# Side-chain swaps in a minibinder for a DUF4783 protein

The target is a DUF4783 domain-containing protein from a Sphingomonadales bacterium.

Target sequence: MGVGSALFLSMLVLASYACDATVANTKLISSKSQGSTHGLSLIVRPDDRNDTPDFDKIVKLIRGMRADALLRHAGPRLEVVLGERESTCTNRAAYAMMRNFFEKHPIRNFKVLHQGGGQAAYLMGLYKDQVGETFKVRIFFGVHEGKWEITRLVFR

Starting binder: SENEKYLDLFEDFVDFVKAQISVAKDPKHKESLKRVYPLLKKVRDYAREHRDDDEIQRSLLPIILAVAKSSLNADERAAVQNFIDGQFGSQ

The predicted pose of the binder on its target:
Amino acid sequence: MGVGSALFLSMLVLASYACDATVANTKLISSKSQGSTHGLSLIVRPDDRNDTPDFDKIVKLIRGMRADALLRHAGPRLEVVLGERESTCTNRAAYAMMRNFFEKHPIRNFKVLHQGGGQAAYLMGLYKDQVGETFKVRIFFGVHEGKWEITRLVFR
Amino acid sequence: SENEKYLDLFEDFVDFVKAQISVAKDPKHKESLKRVYPLLKKVRDYAREHRDDDEIQRSLLPIILAVAKSSLNADERAAVQNFIDGQFGSQ
Repeated sequence: MGVGSALFLSMLVLASYACDATVANTKLISSKSQGSTHGLSLIVRPDDRNDTPDFDKIVKLIRGMRADALLRHAGPRLEVVLGERESTCTNRAAYAMMRNFFEKHPIRNFKVLHQGGGQAAYLMGLYKDQVGETFKVRIFFGVHEGKWEITRLVFR
Repeated sequence: SENEKYLDLFEDFVDFVKAQISVAKDPKHKESLKRVYPLLKKVRDYAREHRDDDEIQRSLLPIILAVAKSSLNADERAAVQNFIDGQFGSQ
């Protein structure tokens, strides 16, 4: 048993604790089938855009390296991860960090990998800079006072 | 590599759990996420140090599924399934 034995045992305990022997496949998810009913079309939230963040706008701001505009979509504080460094930052500090990141890593391409979520909204993408370095981008959102805000911003 | 996919998925999962703590409405659910998150960070850090260990990397997916079943709600589990599908495609 090497030094990793304690972590390995922790992983086994976690798996055992959480693993119910009755269900152990990766296809747990039930897909929402399309239902069609007429006469229920008035079951509608007000036509607001709070169901999801405006993902296209966020992507455009990243592609334009608009650190100022990007951080206007965050609250007064947010979590920022750049590489190995994780911080809970004021919006002003996060702006400065992101401005510096874009200056150091001017964009060549940003590819959206996937996005989604209801109350657990997220955007995943790949940021490639002009010299070909890539960063996995993970952006998480929460609703605050009826508006979607970035709560966690990861470029790694 | 195949190992990179498992670790990248686990990174998605850990960041997701951290983000969910801040938006969770149910105090009991929020506390459950707070309890599991430090353990997930330790697993992530260990996995980062052992990128070439196939056994460790392959164990990350069962851990995600186990935690999702025991500690996540239905909406959160749906998001995790999307991460899995995005990483491994529709194959």

All structures and binding effects here are model predictions, and none is an experimental finding.

## Round 1: Phe83Tyr

Phe83, in binder helix 4, rests against the target's His114, Tyr122 and Met124. Swapping it for tyrosine is predicted to disfavor binding strongly, so the starting design remains the reference, the best design so far.

Tyr83 keeps Tyr122 and Met124 but loses His114. Binder Asn82 also loses its hydrogen bond to target Tyr122, and binder Val43 leaves target Met11. The added hydroxyl may be hard to accommodate on this largely nonpolar patch.

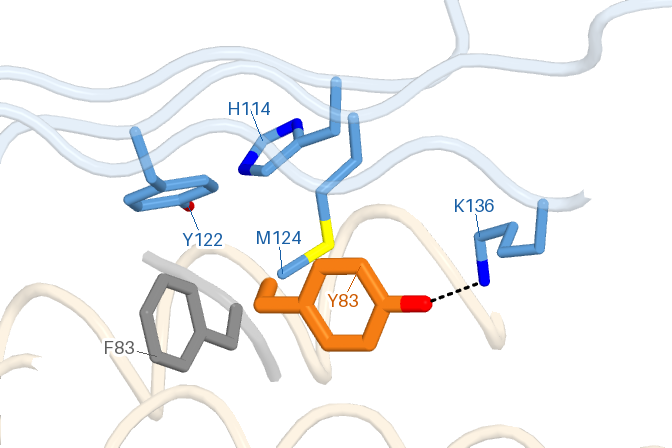
Phe83Tyr beside target His114, Tyr122 and Met124, with the old side chain gray, the new one orange and target residues blue. These views use one predicted model apiece and draw its polar contacts as dashes; some don't hold up in repeat predictions, and the text doesn't count them.

## Round 2: Ala66Gly

Ala66, in binder helix 3, grazes the target's Ala15 and Cys19. The glycine variant shows essentially no change in predicted affinity and is not kept.

Gly66 has no lasting target contact, which suggests that the methyl group contributes little.

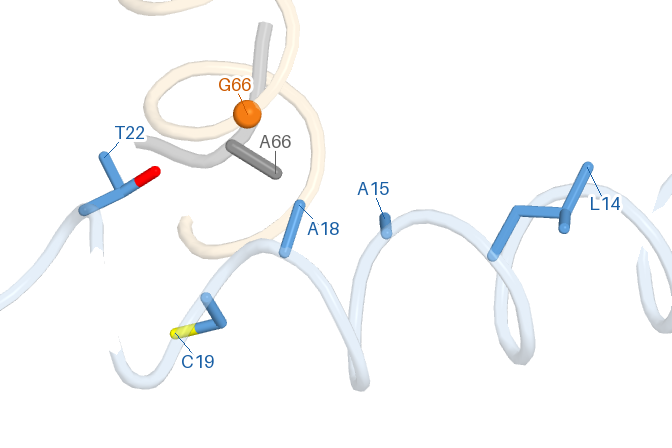
Ala66Gly near target Ala15, Ala18 and Cys19.

## Round 3: Asp15Glu/Ser70Lys

Asp15, in binder helix 1, lies against the target's Arg138 and Phe140 and forms salt bridges with Arg138 and Arg152. Binder Ser70, in helix 3, has no stable contact. The double swap is predicted to perform better than the reference and takes its place.

Glu15 still lies against Arg138 and Phe140, adds target Val154, and now pairs with Arg152 and Arg156. Lys70 only brushes target Tyr17. As the binder shifts, its Val23 meets target Thr151 and its Asp75 meets Gln119, while its Asn82 trades a hydrogen bond to Tyr122 for simple packing. Glutamate's longer reach into an arginine-rich patch is a plausible cause, but neither swap is tested alone.

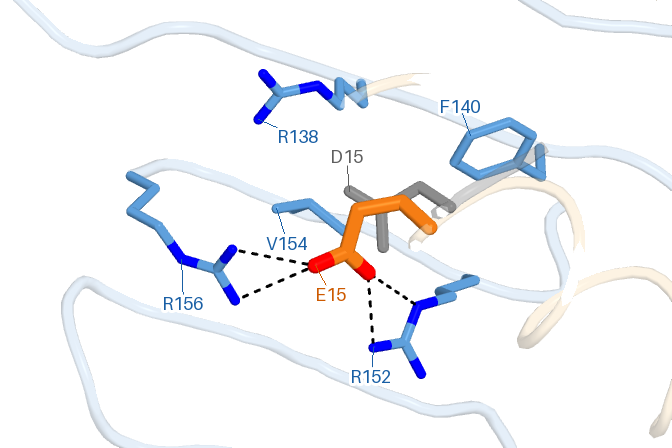
Asp15Glu among target Arg138, Phe140, Arg152, Val154 and Arg156.

## Round 4: Lys18Arg/Tyr37Pro

Binder Lys18, in helix 1, forms a salt bridge with target Glu79 and lies against the like-charged Arg152. Binder Tyr37, in helix 2, lightly touches target Glu86 and Arg152. The variant is predicted to bind far more loosely than the reference and is dropped.

No reliable placement on the target emerges. Proline lacks a backbone amide hydrogen and could disrupt helix 2, while a bulkier cation could crowd Arg152. Either or both may be responsible.

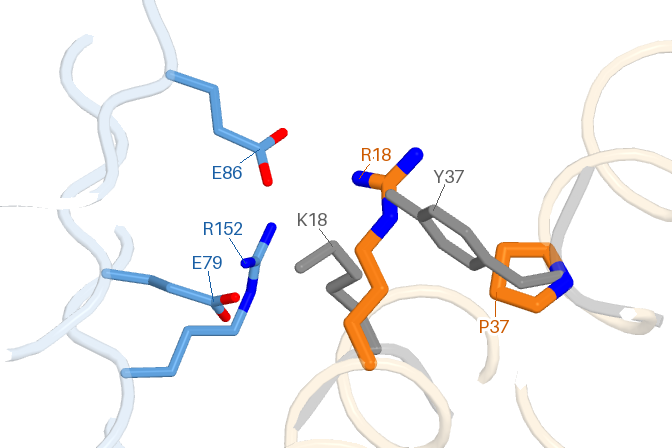
Lys18Arg/Tyr37Pro laid onto the earlier design's pose, near target Glu79, Glu86 and Arg152.

## Round 5: Lys70Leu

Binder Lys70 makes only glancing contact with target Tyr17. Leucine here is predicted to be affinity-neutral, and lysine stays.

Leu70 grazes target Ala18 instead, and a shift brings binder Val43 and Tyr46 against target Phe8. A positive charge at position 70 appears dispensable.

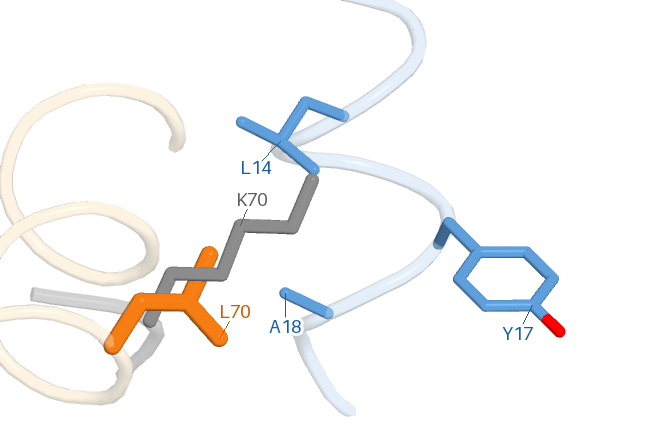
Lys70Leu near target Leu14, Tyr17 and Ala18.

## Round 6: Glu11Leu

Glu11, in binder helix 1, forms a salt bridge with target Arg156. Replacing it with leucine disfavors binding in the model, so the swap is discarded.

Leu11 merely brushes target Arg138. The binder moves and its Tyr46 gains target Phe8, but this apparently cannot offset losing an acid beside the target's arginines.

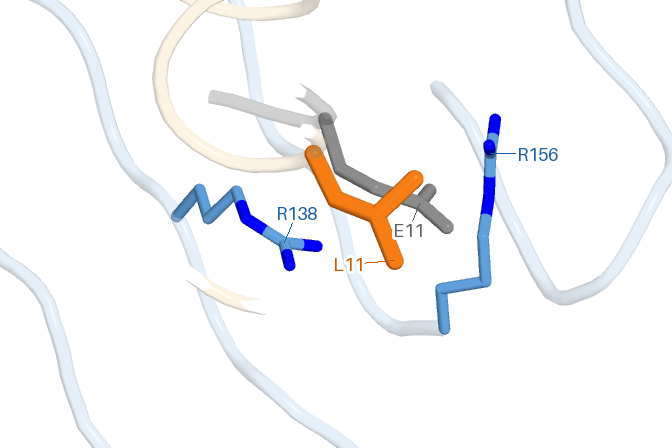
Glu11Leu near target Arg138 and Arg156.

## Round 7: Glu11Gln/Lys70Glu

Binder Glu11 pairs with target Arg156, and binder Lys70 sits at the edge of target Tyr17. This variant shows a large loss in predicted affinity and is set aside.

Gln11 rests against target Arg138 without a salt bridge, Glu70 skims target Ala18, and binder Asn82 leaves target Tyr122. Both swaps tried at position 11 remove its charge and accompany a loss, suggesting that the acid matters. The charge reversal at 70 may also contribute.

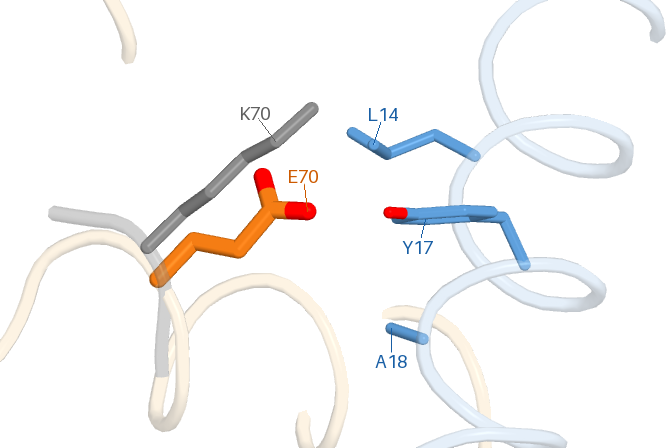
Lys70Glu near target Leu14, Tyr17 and Ala18.

## Round 8: Phe83Met

In the reference, binder Phe83 contacts target Tyr122 and Met124. The methionine form is predicted to bind better and becomes the new reference.

Met83 gives up Met124 but lies against Tyr122 and hydrogen-bonds to it through the binder backbone. Neighboring Asn82 regains its hydrogen bond to Tyr122 and adds one to the backbone of target Gln115. A flexible nonpolar chain probably lets helix 4 settle into these bonds, whereas the rigid, larger tyrosine of round 1 cost Asn82 its bond.

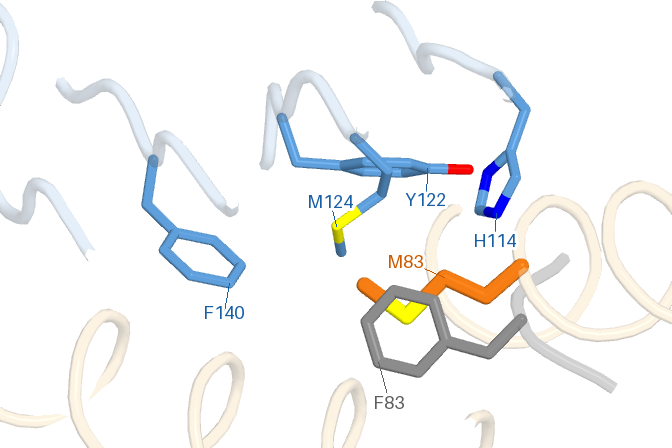
Phe83Met beside target His114, Tyr122, Met124 and Phe140.

## Round 9: Gln20Arg

Gln20, in binder helix 1, just reaches target Ala120. With arginine, the binder is predicted to hold about as tightly as the reference, which stands.

Arg20 sits more fully against Ala120. Binder Tyr46 gains a hydrogen bond to target Ser5, while binder Gln81 loses one to the backbone of target Ser30. These changes may cancel, or may each matter little.

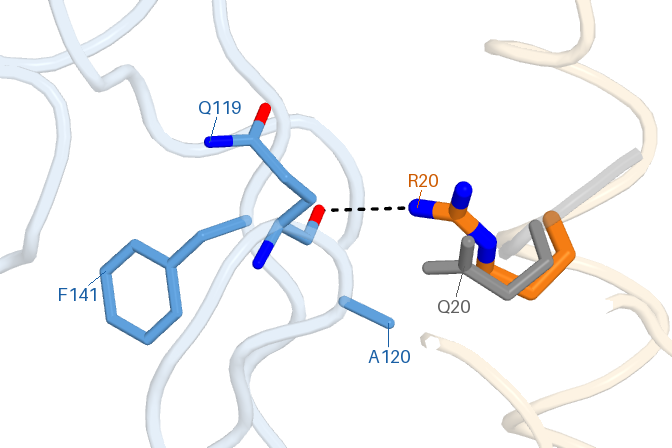
Gln20Arg near target Gln119, Ala120 and Phe141.

## Round 10: Ser32Thr/Tyr46Ile

Both positions lie in binder helix 2. Ser32 has no persistent target contact, whereas Tyr46 covers the target's Gly4, Leu7, Phe8 and Met11. The pair is computed to be affinity-neutral and is not adopted.

Thr32 also stays clear of the target, and Ile46 retains only Leu7. The broad aromatic contact seems to be worth less than its size suggests.

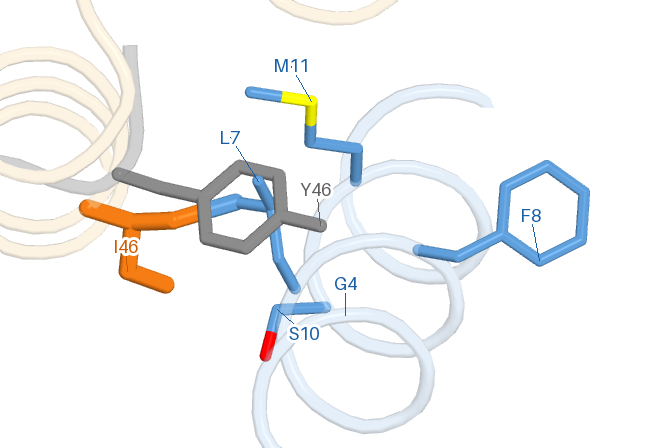
Tyr46Ile near target Gly4, Leu7, Phe8 and Met11.

## Round 11: Tyr46Ile/Ser90Pro

Binder Tyr46 lies along the target's N-terminal helix, and Ser90, in the binder's tail, has no regular partner. Together the swaps have a neutral influence on predicted binding, leaving the reference unchanged.

Neither Ile46 nor Pro90 holds a target contact, further suggesting that position 46 is optional. Proline is probably tolerated because the tail has no helix to break.

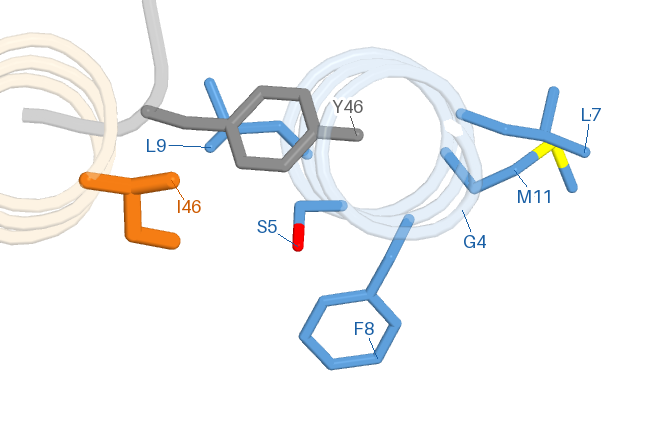
Tyr46Ile with target Gly4, Ser5, Leu7, Phe8, Leu9 and Met11.

## Round 12: His50Asn

His50, in a binder loop, makes no sustained target contact. The asparagine variant brings no appreciable change in predicted affinity and is not retained.

Asn50 likewise has no partner. The bond from binder Gln81 to target Ser30 disappears here, as in rounds 9 to 11, so it is probably marginal.

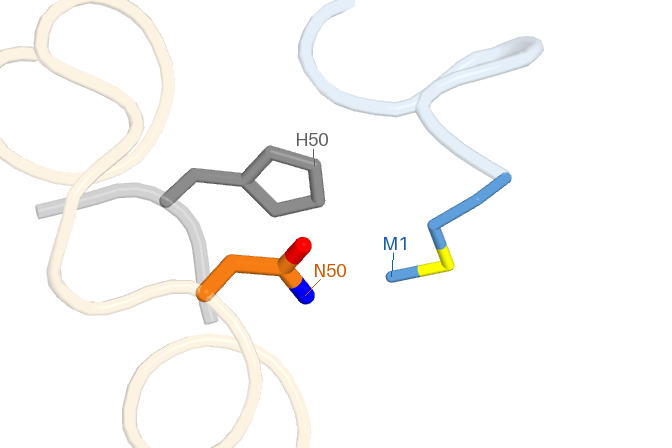
His50Asn shown with target Met1.

## Round 13: Gln20Arg/Tyr46Ile

Binder Gln20 grazes target Ala120, and binder Tyr46 spans target Gly4, Leu7, Phe8 and Met11. The combined form is predicted to perform on a par with the reference, which is kept.

Arg20 leans on Ala120 and Ile46 on Leu7. As in round 9, closer contact at position 20 yields no evident benefit.

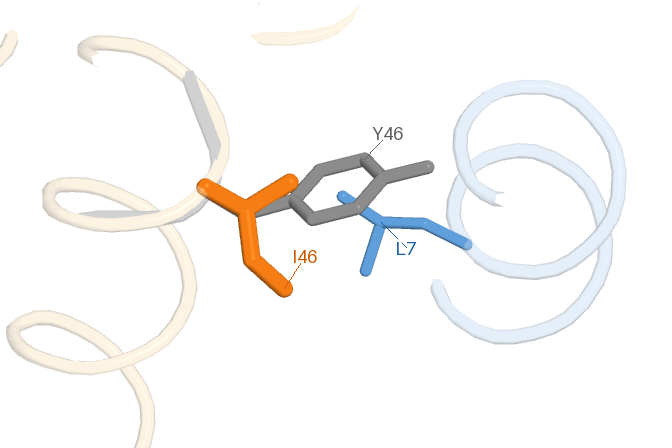
Tyr46Ile near target Leu7, with the old binder laid onto the new pose.

## Round 14: Tyr46Ile

Here binder Tyr46, with its contacts along the target's N-terminal helix, is swapped alone. The result is predicted to be about as tight a binder as the reference, and tyrosine stays.

Ile46 now meets target Leu9. Its partner varies between variants, which suggests a loosely defined part of the interface.

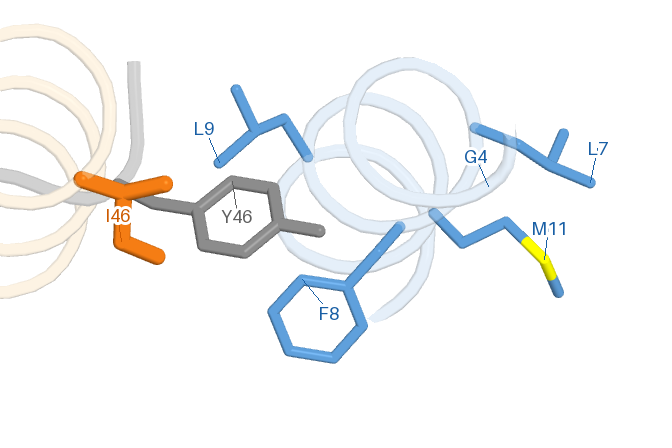
Tyr46Ile near target Leu7, Phe8, Leu9 and Met11.

## Round 15: Tyr46Ile/Glu76Trp

The swap of binder Tyr46, which covers the target's N-terminal helix, is joined by one at Glu76, in helix 4, which skims target Ala120. The pair is predicted to be strongly affinity-reducing and is rejected.

Ile46 touches target Phe8, and Trp76 finds no stable partner. The binder shifts: its Phe16 moves from target Ala120 to Tyr122 and its Met83 gains His114, while its Ala19 leaves Arg152 and its Asp75 leaves Gln119. Since Tyr46Ile alone is neutral, Glu76Trp is the likely cause, perhaps through added bulk or lost charge beside the target's Gln119–Ala120 loop.

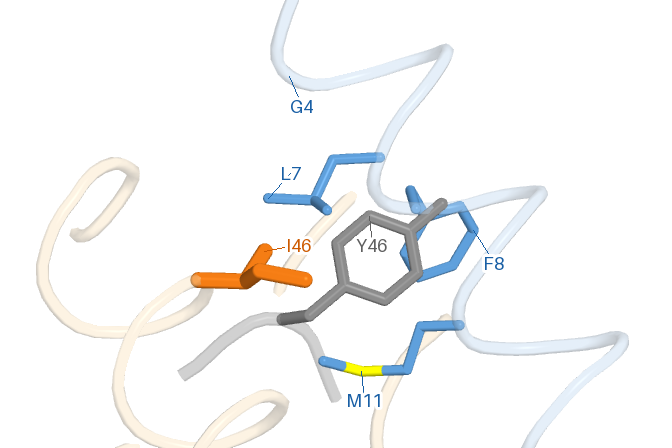
Tyr46Ile with target Gly4, Leu7, Phe8 and Met11.

## Round 16: Ala79Asp

Ala79, in binder helix 4, lightly contacts target Ala120 and Tyr122. Aspartate here is predicted to disfavor binding sharply and is not carried forward.

Asp79 presses against Tyr122, and helix 1 loses contacts: binder Phe16, Ala19 and Val23 leave target Ala120, Arg152 and Thr151, respectively. A larger, charged group with no salt-bridge partner probably forces the binder out of position.

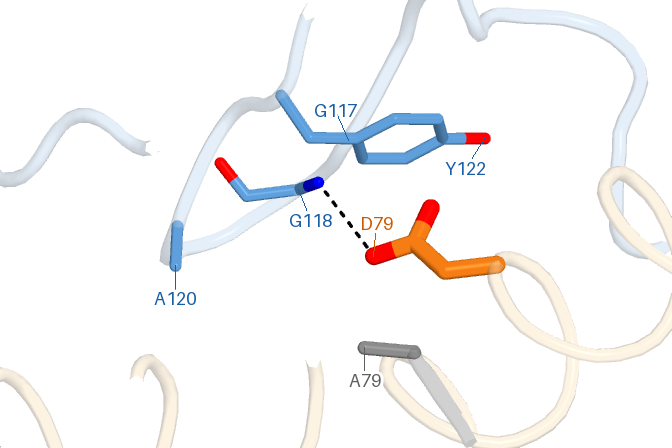
Ala79Asp near target Gly117, Gly118, Ala120 and Tyr122.

## Round 17: Ser32Thr/Ala74Pro

Neither binder Ser32 nor Ala74, in helix 4, keeps a target contact. The variant shows about the same predicted affinity, and the reference holds.

Both new residues also stay off the target, although binder Tyr46 loses target Gly4. Position 74 is near the start of its helix, where proline is often tolerated.

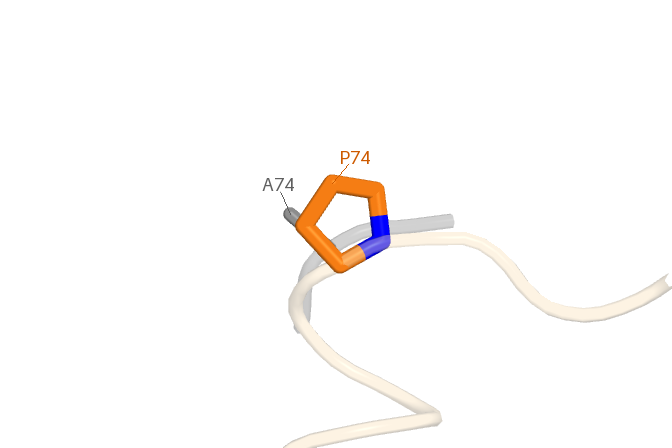
Ala74Pro, with no target residue close enough to be drawn.

## Round 18: Ser32Thr

Binder Ser32, which has no consistent target partner, is now swapped alone. The threonine form is predicted to match the reference and is not kept.

Thr32 makes no lasting contact either, as expected for a conservative swap outside the interface.

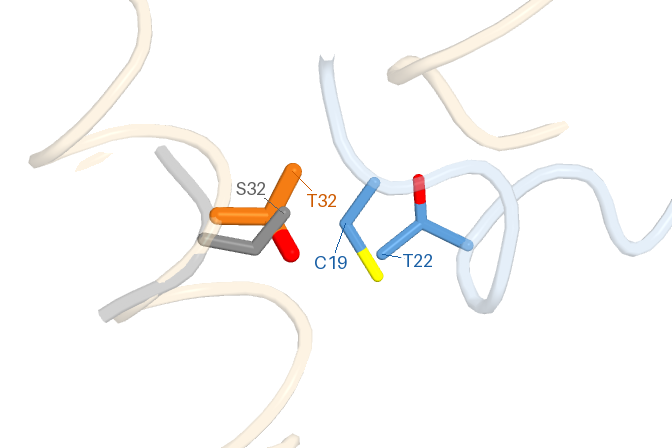
Ser32Thr shown with target Cys19 and Thr22.

## The final design

The best design overall is that of round 8, Asp15Glu/Ser70Lys/Phe83Met. It is predicted to bind better than the start, with a confidently modelled interface.

Final binder: SENEKYLDLFEDFVEFVKAQISVAKDPKHKESLKRVYPLLKKVRDYAREHRDDDEIQRSLLPIILAVAKKSLNADERAAVQNMIDGQFGSQ

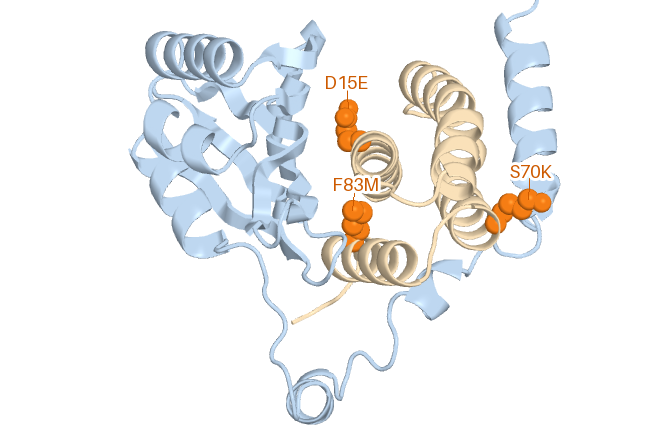
The final complex, with the target pale blue, the binder pale orange and the side chains that differ from the start as orange spheres.

## What this target wants from a binder

The predictions favor an acidic face on binder helix 1. Asp8 and Asp12 pair with target Lys136 and Arg138, and Glu15 pairs with Arg152. Glu11 also seems worth keeping, although its bridge to target Arg156 is not a steady feature of the final model. Alongside these, binder Phe16 and Ala19 cover target Phe140, and Lys18 pairs with target Glu79. Of these positions, 8, 12, 16 and 19 are supported by modelled contacts alone.

On helix 4, the predictions favor flexible, nonpolar methionine at 83, a small uncharged residue at 79, and Asn82 hydrogen-bonded to target Tyr122 and Gln115. Binder positions 20, 32, 46, 50, 66, 74 and 90 tolerate the swaps tried, and 70 accepts leucine.

They disfavor tyrosine at 83, aspartate at 79, removal of the charge at 11, probably tryptophan at 76, and the combination of arginine at 18 with proline at 37.